Q: An arginine juts from a helix of the target, a nuclear receptor domain-containing protein from Protostomia, and meets two acidic side chains and a methionine of an 89-residue minibinder.

The target's sequence: MDTSTSIRAETSSVATSVSVPSSTPGHKRPESLCRVCGDKASGKHYGVPSCDGCRGFFKRSIRRNLDYVCKENGTCIVDVTRRNQCQACRFKKCIDVNMKKDGKF

The starting binder: QPEFELSEEAREDFLMLYNNVRNKIRRGEPREEIRRLVKSFKKDLGIPDPDIFVSRFKRVLERQLPPSEYPEADEVVRFVKSILEEDQQ

Co-folded model of the target and the binder:
Amino acid sequence: MDTSTSIRAETSSVATSVSVPSSTPGHKRPESLCRVCGDKASGKHYGVPSCDGCRGFFKRSIRRNLDYVCKENGTCIVDVTRRNQCQACRFKKCIDVNMKKDGKF
Amino acid sequence: QPEFELSEEAREDFLMLYNNVRNKIRRGEPREEIRRLVKSFKKDLGIPDPDIFVSRFKRVLERQLPPSEYPEADEVVRFVKSILEEDQQ
Repeated sequence: MDTSTSIRAETSSVATSVSVPSSTPGHKRPESLCRVCGDKASGKHYGVPSCDGCRGFFKRSIRRNLDYVCKENGTCIVDVTRRNQCQACRFKKCIDVNMKKDGKF
Repeated sequence: QPEFELSEEAREDFLMLYNNVRNKIRRGEPREEIRRLVKSFKKDLGIPDPDIFVSRFKRVLERQLPPSEYPEADEVVRFVKSILEEDQQ
């Protein structure tokens, strides 16, 4: 995979928002999946469809001003089964999909 | 005393604490900043007894981390334990 260094989510390098044009043409199905890990979304949280797990993870991360360092290359896969393997990449994904505390991030 | 009655979110919190305390120790951040972080996690996890908190922290790390991380995990657990012992003064 790729090599990436800074994963404090200072950048939005995962800018590919072409994400779901193939899902359904112009309808609302995409909001049923967590934008961070692809688990079933429990609703919109922090402006983004997300599961309870990623909602709580993001909430606690920002409340405490946490930062993370990836032990690899900043490109760990974040999906339902692997989201707990690298919290740095999970948090980066939260930022990359535009989760915001109150829309003012 | 089944240690794995913890929810997935609680296990994530313990890992989150580990990763962040480890990083703060590596960077030489002030002990007081680490103490604030530990107390915040302890409050959110709802485990007021420091001995129970440390015990669950240790068991989550033993279960979730690869053995190559055990020496560093042990260092972090001891650090957190020492912080919580200071709060009992």

What surrounds that arginine?

A: It is target R60, in a basic patch with R64, R83 and R90, beside the nonpolar F57 and L66. Binder helix 1 brings E8, E12 and D13 to the charges and M16 to the nonpolar surface, while helix 2 sets F41 and D44 against target R64. However believable, these structures and outcomes are all computed, not measured.

Q: With that design as the baseline, what does M16V+S40I do?

A: The predicted effect is negative. Binder M16 nestles among target F57, R60, L66, Y68 and Q87, while S40 on helix 2 only grazes target R64. The variant has no reliable placement on the target. Valine may lack methionine's reach, but the two replacements cannot be judged separately.

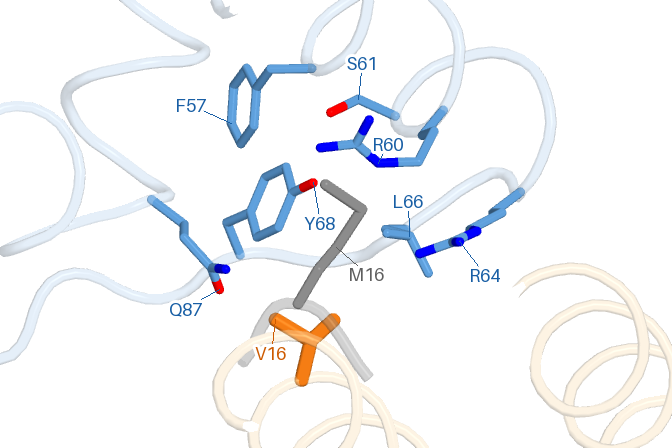
M16V, with the old side chain gray, the new one orange, and target residues including F57, R60 and L66 blue. Each close-up shows one of several predicted models, with close polar atoms joined by dashes; a bond that most other predictions lack is treated as absent in the text.

Q: What about F41Y, on helix 2?

A: Its predicted effect is negative too. Binder F41 rests against target R64 and L66, and with tyrosine the binding geometry becomes uncertain. The added hydroxyl may crowd the site or be poorly accommodated beside leucine.

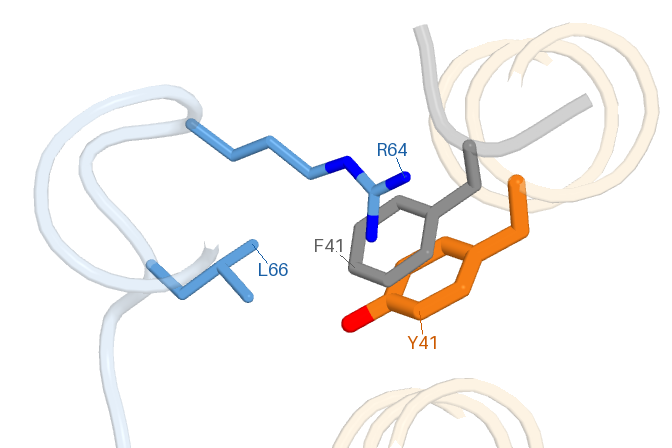
F41Y beside target R64 and L66.

Q: And E9L, on helix 1?

A: The prediction is a negative effect. Binder E9 only brushes target R60, yet the leucine variant cannot be placed with confidence. So faint a contact explains little, though an acid may help attract this basic patch from a distance.

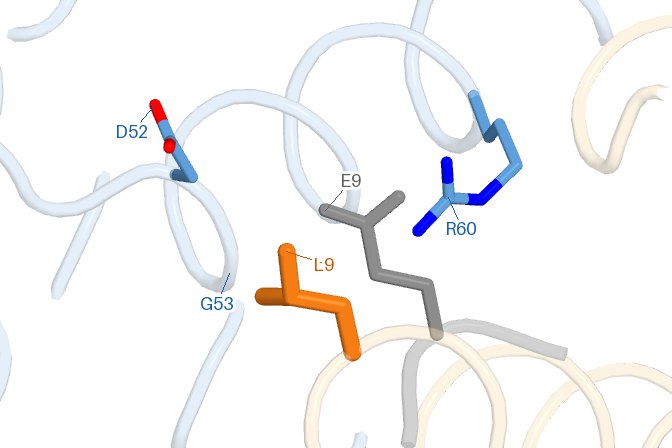
E9L with target D52, G53 and R60.

Q: How does F57M, on the binder's helix 3, fare?

A: The predicted effect is positive, and this variant becomes the baseline. Neither side chain keeps contact with the target. Elsewhere, a close approach of like charges, binder R22 and target K71, disappears. The helices may settle differently, but the contacts establish no cause.

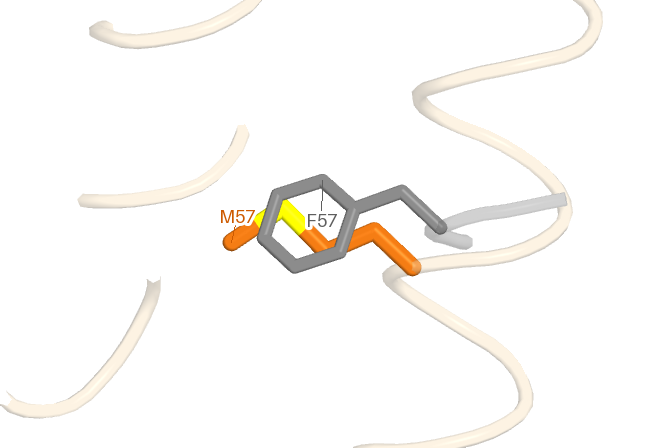
Binder F57M, with no target residue near enough to draw.

Q: What happens with E12K, on helix 1?

A: A strongly negative effect is predicted. Binder E12 forms salt bridges with target R60 and R90 and a backbone hydrogen bond with Q87. Lysine leaves the complex ill defined, probably because it puts a positive charge between two arginines.

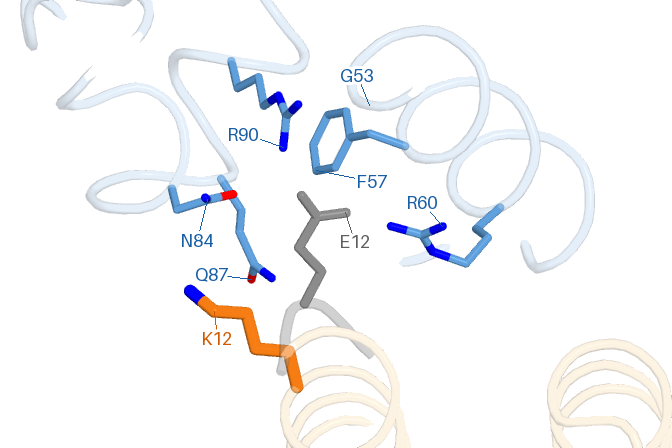
E12K among target R60, N84, Q87 and R90.

Q: What comes of S40M+Q64E, on helices 2 and 3?

A: The predicted effect is strongly positive, and both replacements join the baseline. Where binder S40 hardly reaches target R64, M40 lies against it, plausibly using its flexible length to cover the arginine's hydrocarbon stem. Binder Q64 skims target N84, whereas E64 has no lasting partner, although its charge may suit the basic target. The gain belongs to the pair, since neither is tested alone.

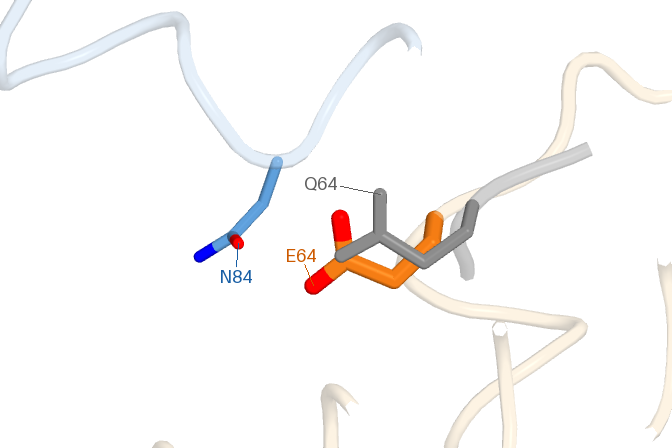
Binder Q64E near target N84.

Q: How about E9Q+M16L, both on helix 1?

A: This pair has a strongly negative predicted effect. In the current baseline, binder E9 leans on target R60 and forms a salt bridge with it, while M16 fits against target F57, R60 and L66. The variant finds no dependable arrangement. Glutamine drops the charge and leucine is shorter and branched, so either could be responsible.

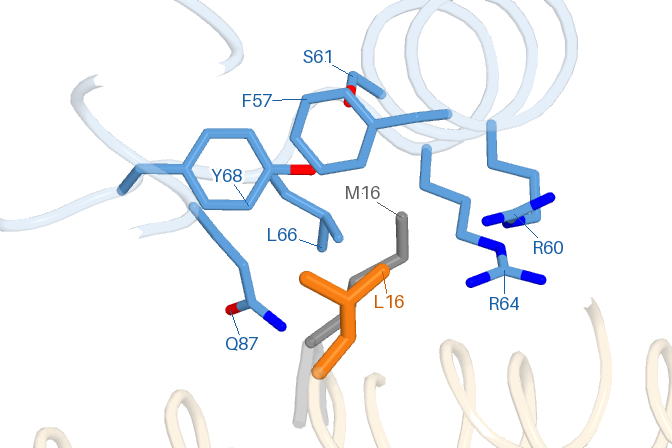
M16L facing target F57, R60, L66 and Q87.

Q: And M16K+F41Y?

A: Again the predicted effect is strongly negative. Binder M16 and F41 both touch target L66, and replacing them leaves the binder's position unresolved. Lysine would bring a charge onto nonpolar surface, but F41Y is already unfavorable alone, so lysine's share is unknown.

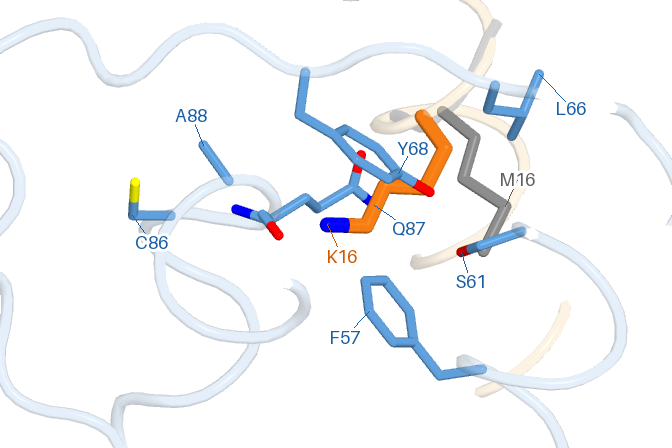
M16K, laid onto the earlier design's pose, with target F57, L66, Y68 and Q87.

Q: What does F41R do by itself?

A: Its effect is predicted to be strongly negative. The ring's contacts with target R64 and L66 give way to an uncertain interface, and arginine would be expected to repel R64. Together with the tyrosine result, this suggests a preference for a nonpolar side chain here.

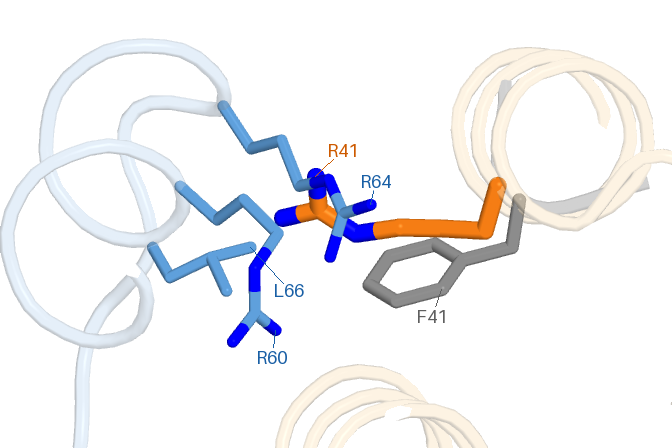
F41R, superimposed on the earlier design's pose, beside target R60, R64 and L66.

Q: How does E12D compare with the baseline?

A: The predicted effect is strongly negative. Binder D12 keeps the salt bridges to target R60 and R90, but the backbone hydrogen bond with Q87 is gone. Aspartate is one methylene shorter, so reaching the same arginines may strain the fit. Charge alone appears insufficient.

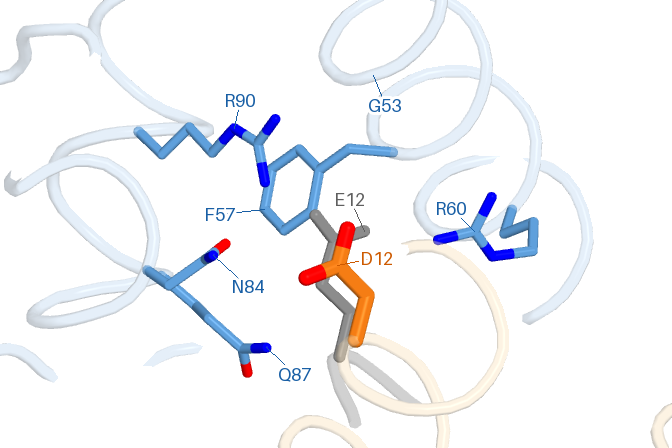
E12D amid target R60, N84, Q87 and R90.

Q: What about N23V, further along helix 1?

A: Here the predicted effect is positive, and V23 enters the baseline. Both side chains sit against target V69, but valine offers it a nonpolar partner, probably a better match than an amide. Binder N19 also gains a hydrogen bond to target K71, and binder R22 now rests on that lysine.

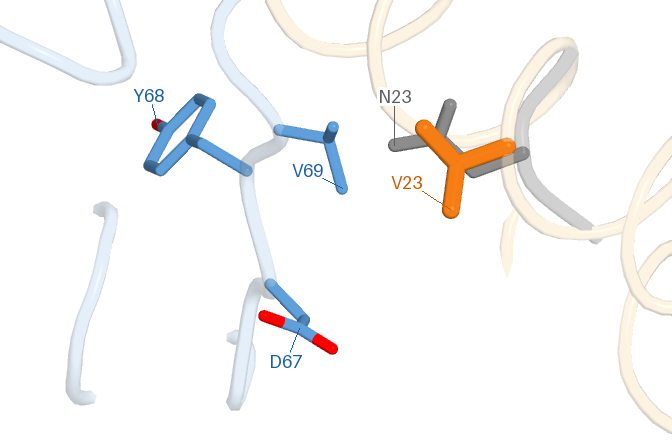
N23V next to target D67, Y68 and V69.

Q: What follows from E12D+D44N?

A: A strongly negative predicted effect. Binder D12 holds on to target R60, R90 and, this time, Q87, but lacks the contacts that E12 now makes with target F57 and N84. Short reach thus fits both aspartate variants better than the loss of any one bond. On helix 2, D44's salt bridges with target R63 and R64 dwindle to a glancing touch of N44 on R64, at a cost that is not isolated.

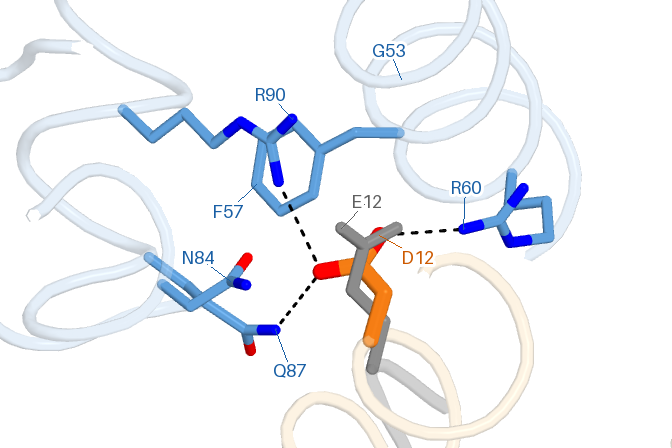
E12D with target F57, R60, N84, Q87 and R90.

Q: And Q88E, on helix 4?

A: The predicted effect is neutral, so the baseline stays. Neither glutamine nor glutamate engages the target from this end of the binder.

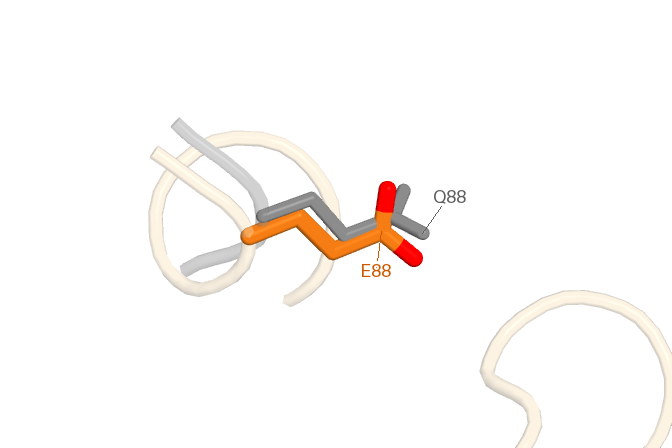
Q88E, with no target residue close enough to show.

Q: How does P66R, in a binder loop, turn out?

A: It is predicted to make little difference, and is not kept. Unlike proline, binder R66 reaches the target, forming a salt bridge with E72. Meanwhile target K71 loses its hydrogen bond from binder N19 and its close fit against binder E69, so gain and loss may cancel.

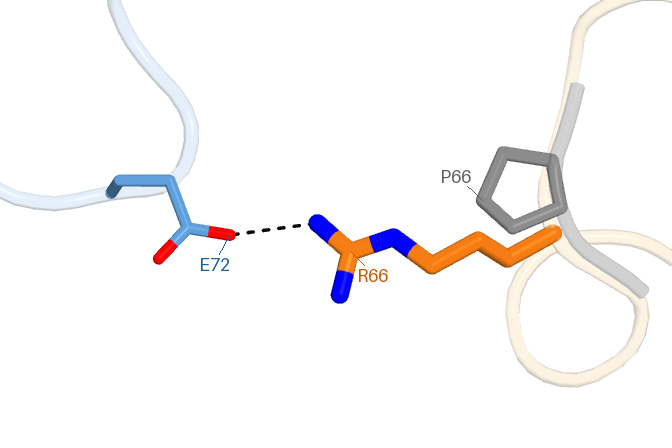
Binder P66R beside target E72.

Q: What does D13W, on helix 1, bring?

A: The predicted effect is strongly negative. Binder D13 bridges the charges of target R60 and R64, and with tryptophan no trustworthy complex emerges. Both the missing acid and the bulky ring could contribute.

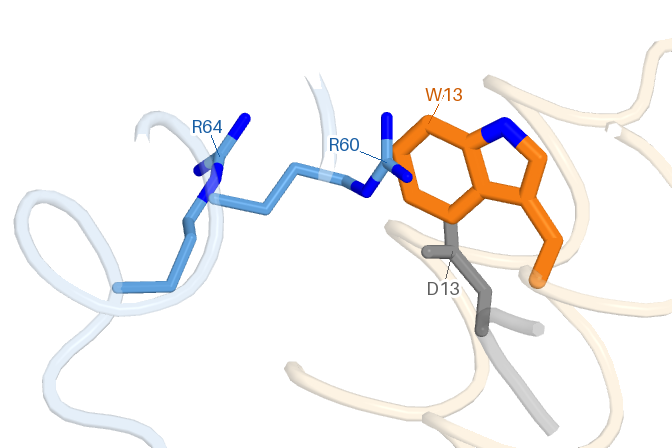
D13W with target R60 and R64.

Q: What about A10T+R78A, on helices 1 and 4?

A: Their predicted effect is about neutral, and the baseline is unchanged. Neither position holds a target contact before or after. The hydrogen bond from binder N19 to target K71 disappears, which suggests it is dispensable.

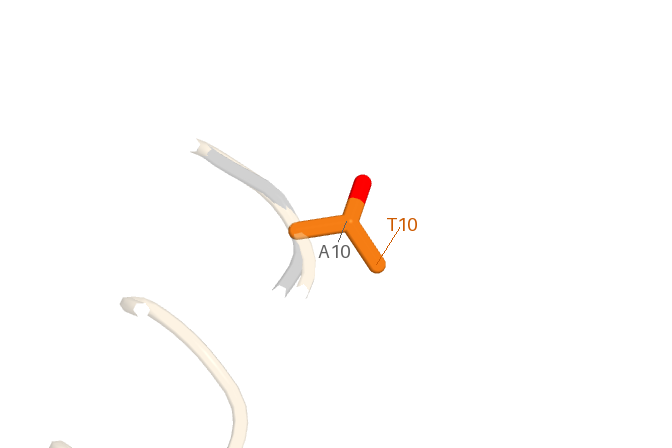
A10T, with the old binder laid onto the new pose and no target residue within drawing range.

Q: And V60S, on the binder's helix 3?

A: The prediction is essentially neutral, so valine stays. Neither residue has a persistent target partner. Binder L15 gains contact with target Q87, without evident benefit.

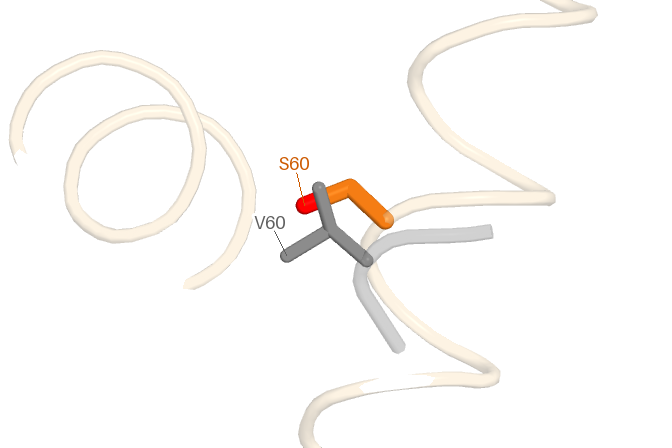
Binder V60S, too far from the target for any of its residues to appear.

Q: How does D13W+L15K, on helix 1, do?

A: The pair's predicted effect is strongly negative. It removes the acid that pairs with target R60 and R64, and puts a positive charge where binder L15 lightly meets target N84 and Q87. The binder's placement becomes doubtful, as with D13W alone, so little can be inferred about lysine.

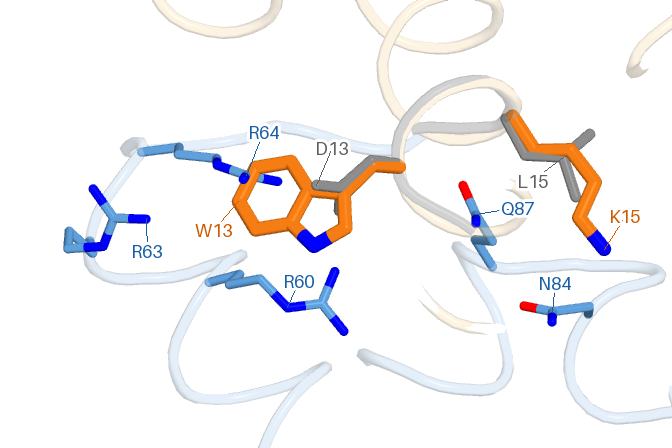
D13W+L15K, laid onto the earlier design's pose, with target R60, R63, R64, N84 and Q87.

Q: What is the result of M16T+D44Y?

A: The predicted effect is strongly negative, with no settled binding geometry. Threonine is probably too short and polar to replace binder M16 against target F57, R60 and L66, and tyrosine cannot reproduce binder D44's salt bridges with target R63 and R64. Either loss could matter.

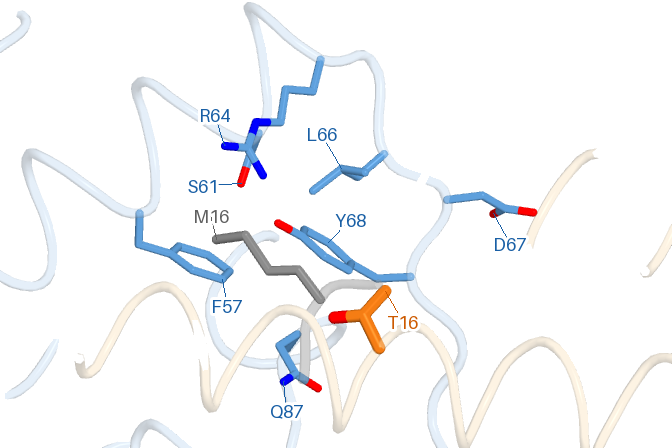
M16T near target F57, L66, Y68 and Q87.

Q: Which design comes out best overall?

A: The one carrying S40M+F57M+Q64E+N23V. Relative to the start, the predicted effect is strongly positive, and the interface is modelled with confidence.

Its sequence: QPEFELSEEAREDFLMLYNNVRVKIRRGEPREEIRRLVKMFKKDLGIPDPDIFVSRMKRVLERELPPSEYPEADEVVRFVKSILEEDQQ

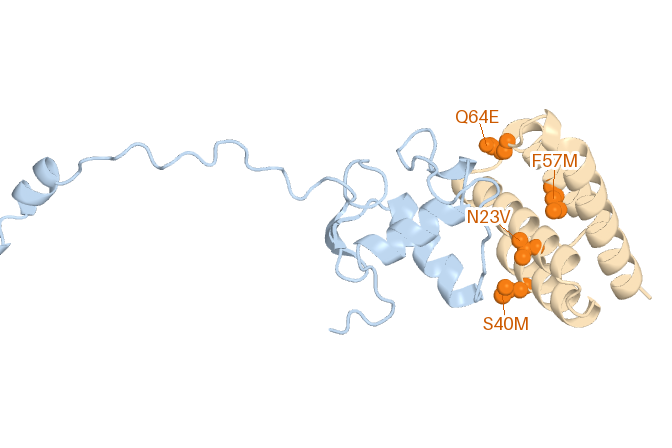
The whole final complex, with the target pale blue, the binder pale orange and side chains that differ from the start as orange spheres.

Q: What does this target want from a binder?

A: The predictions favor acids facing its arginines. Binder E12 pairs with target R60 and R90 and seems to need glutamate's length as well as its charge. Around it, binder E8 meets target R83, E9 meets R60, D13 meets R60 and R64, and D44 meets R63 and R64.

They also favor nonpolar side chains beside those charges: binder M16 on target F57, R60 and L66, F41 on R64 and L66, and V23 on V69. Binder M40 covers target R64, though its benefit appears only together with E64, and binder M57 helps without a direct contact. Polar links complete the modelled interface, from binder N19 to target K71 and Q87, and from binder N20 and R27 to target D67, though no variant replaces these residues.

The predictions argue against shortening binder E12 or reversing its charge, trading E9 or D13 for a large hydrophobic residue, and adding a hydroxyl or positive charge at F41. Every variant that replaces M16 also fares worse, always alongside another replacement, so methionine remains the best-supported choice there.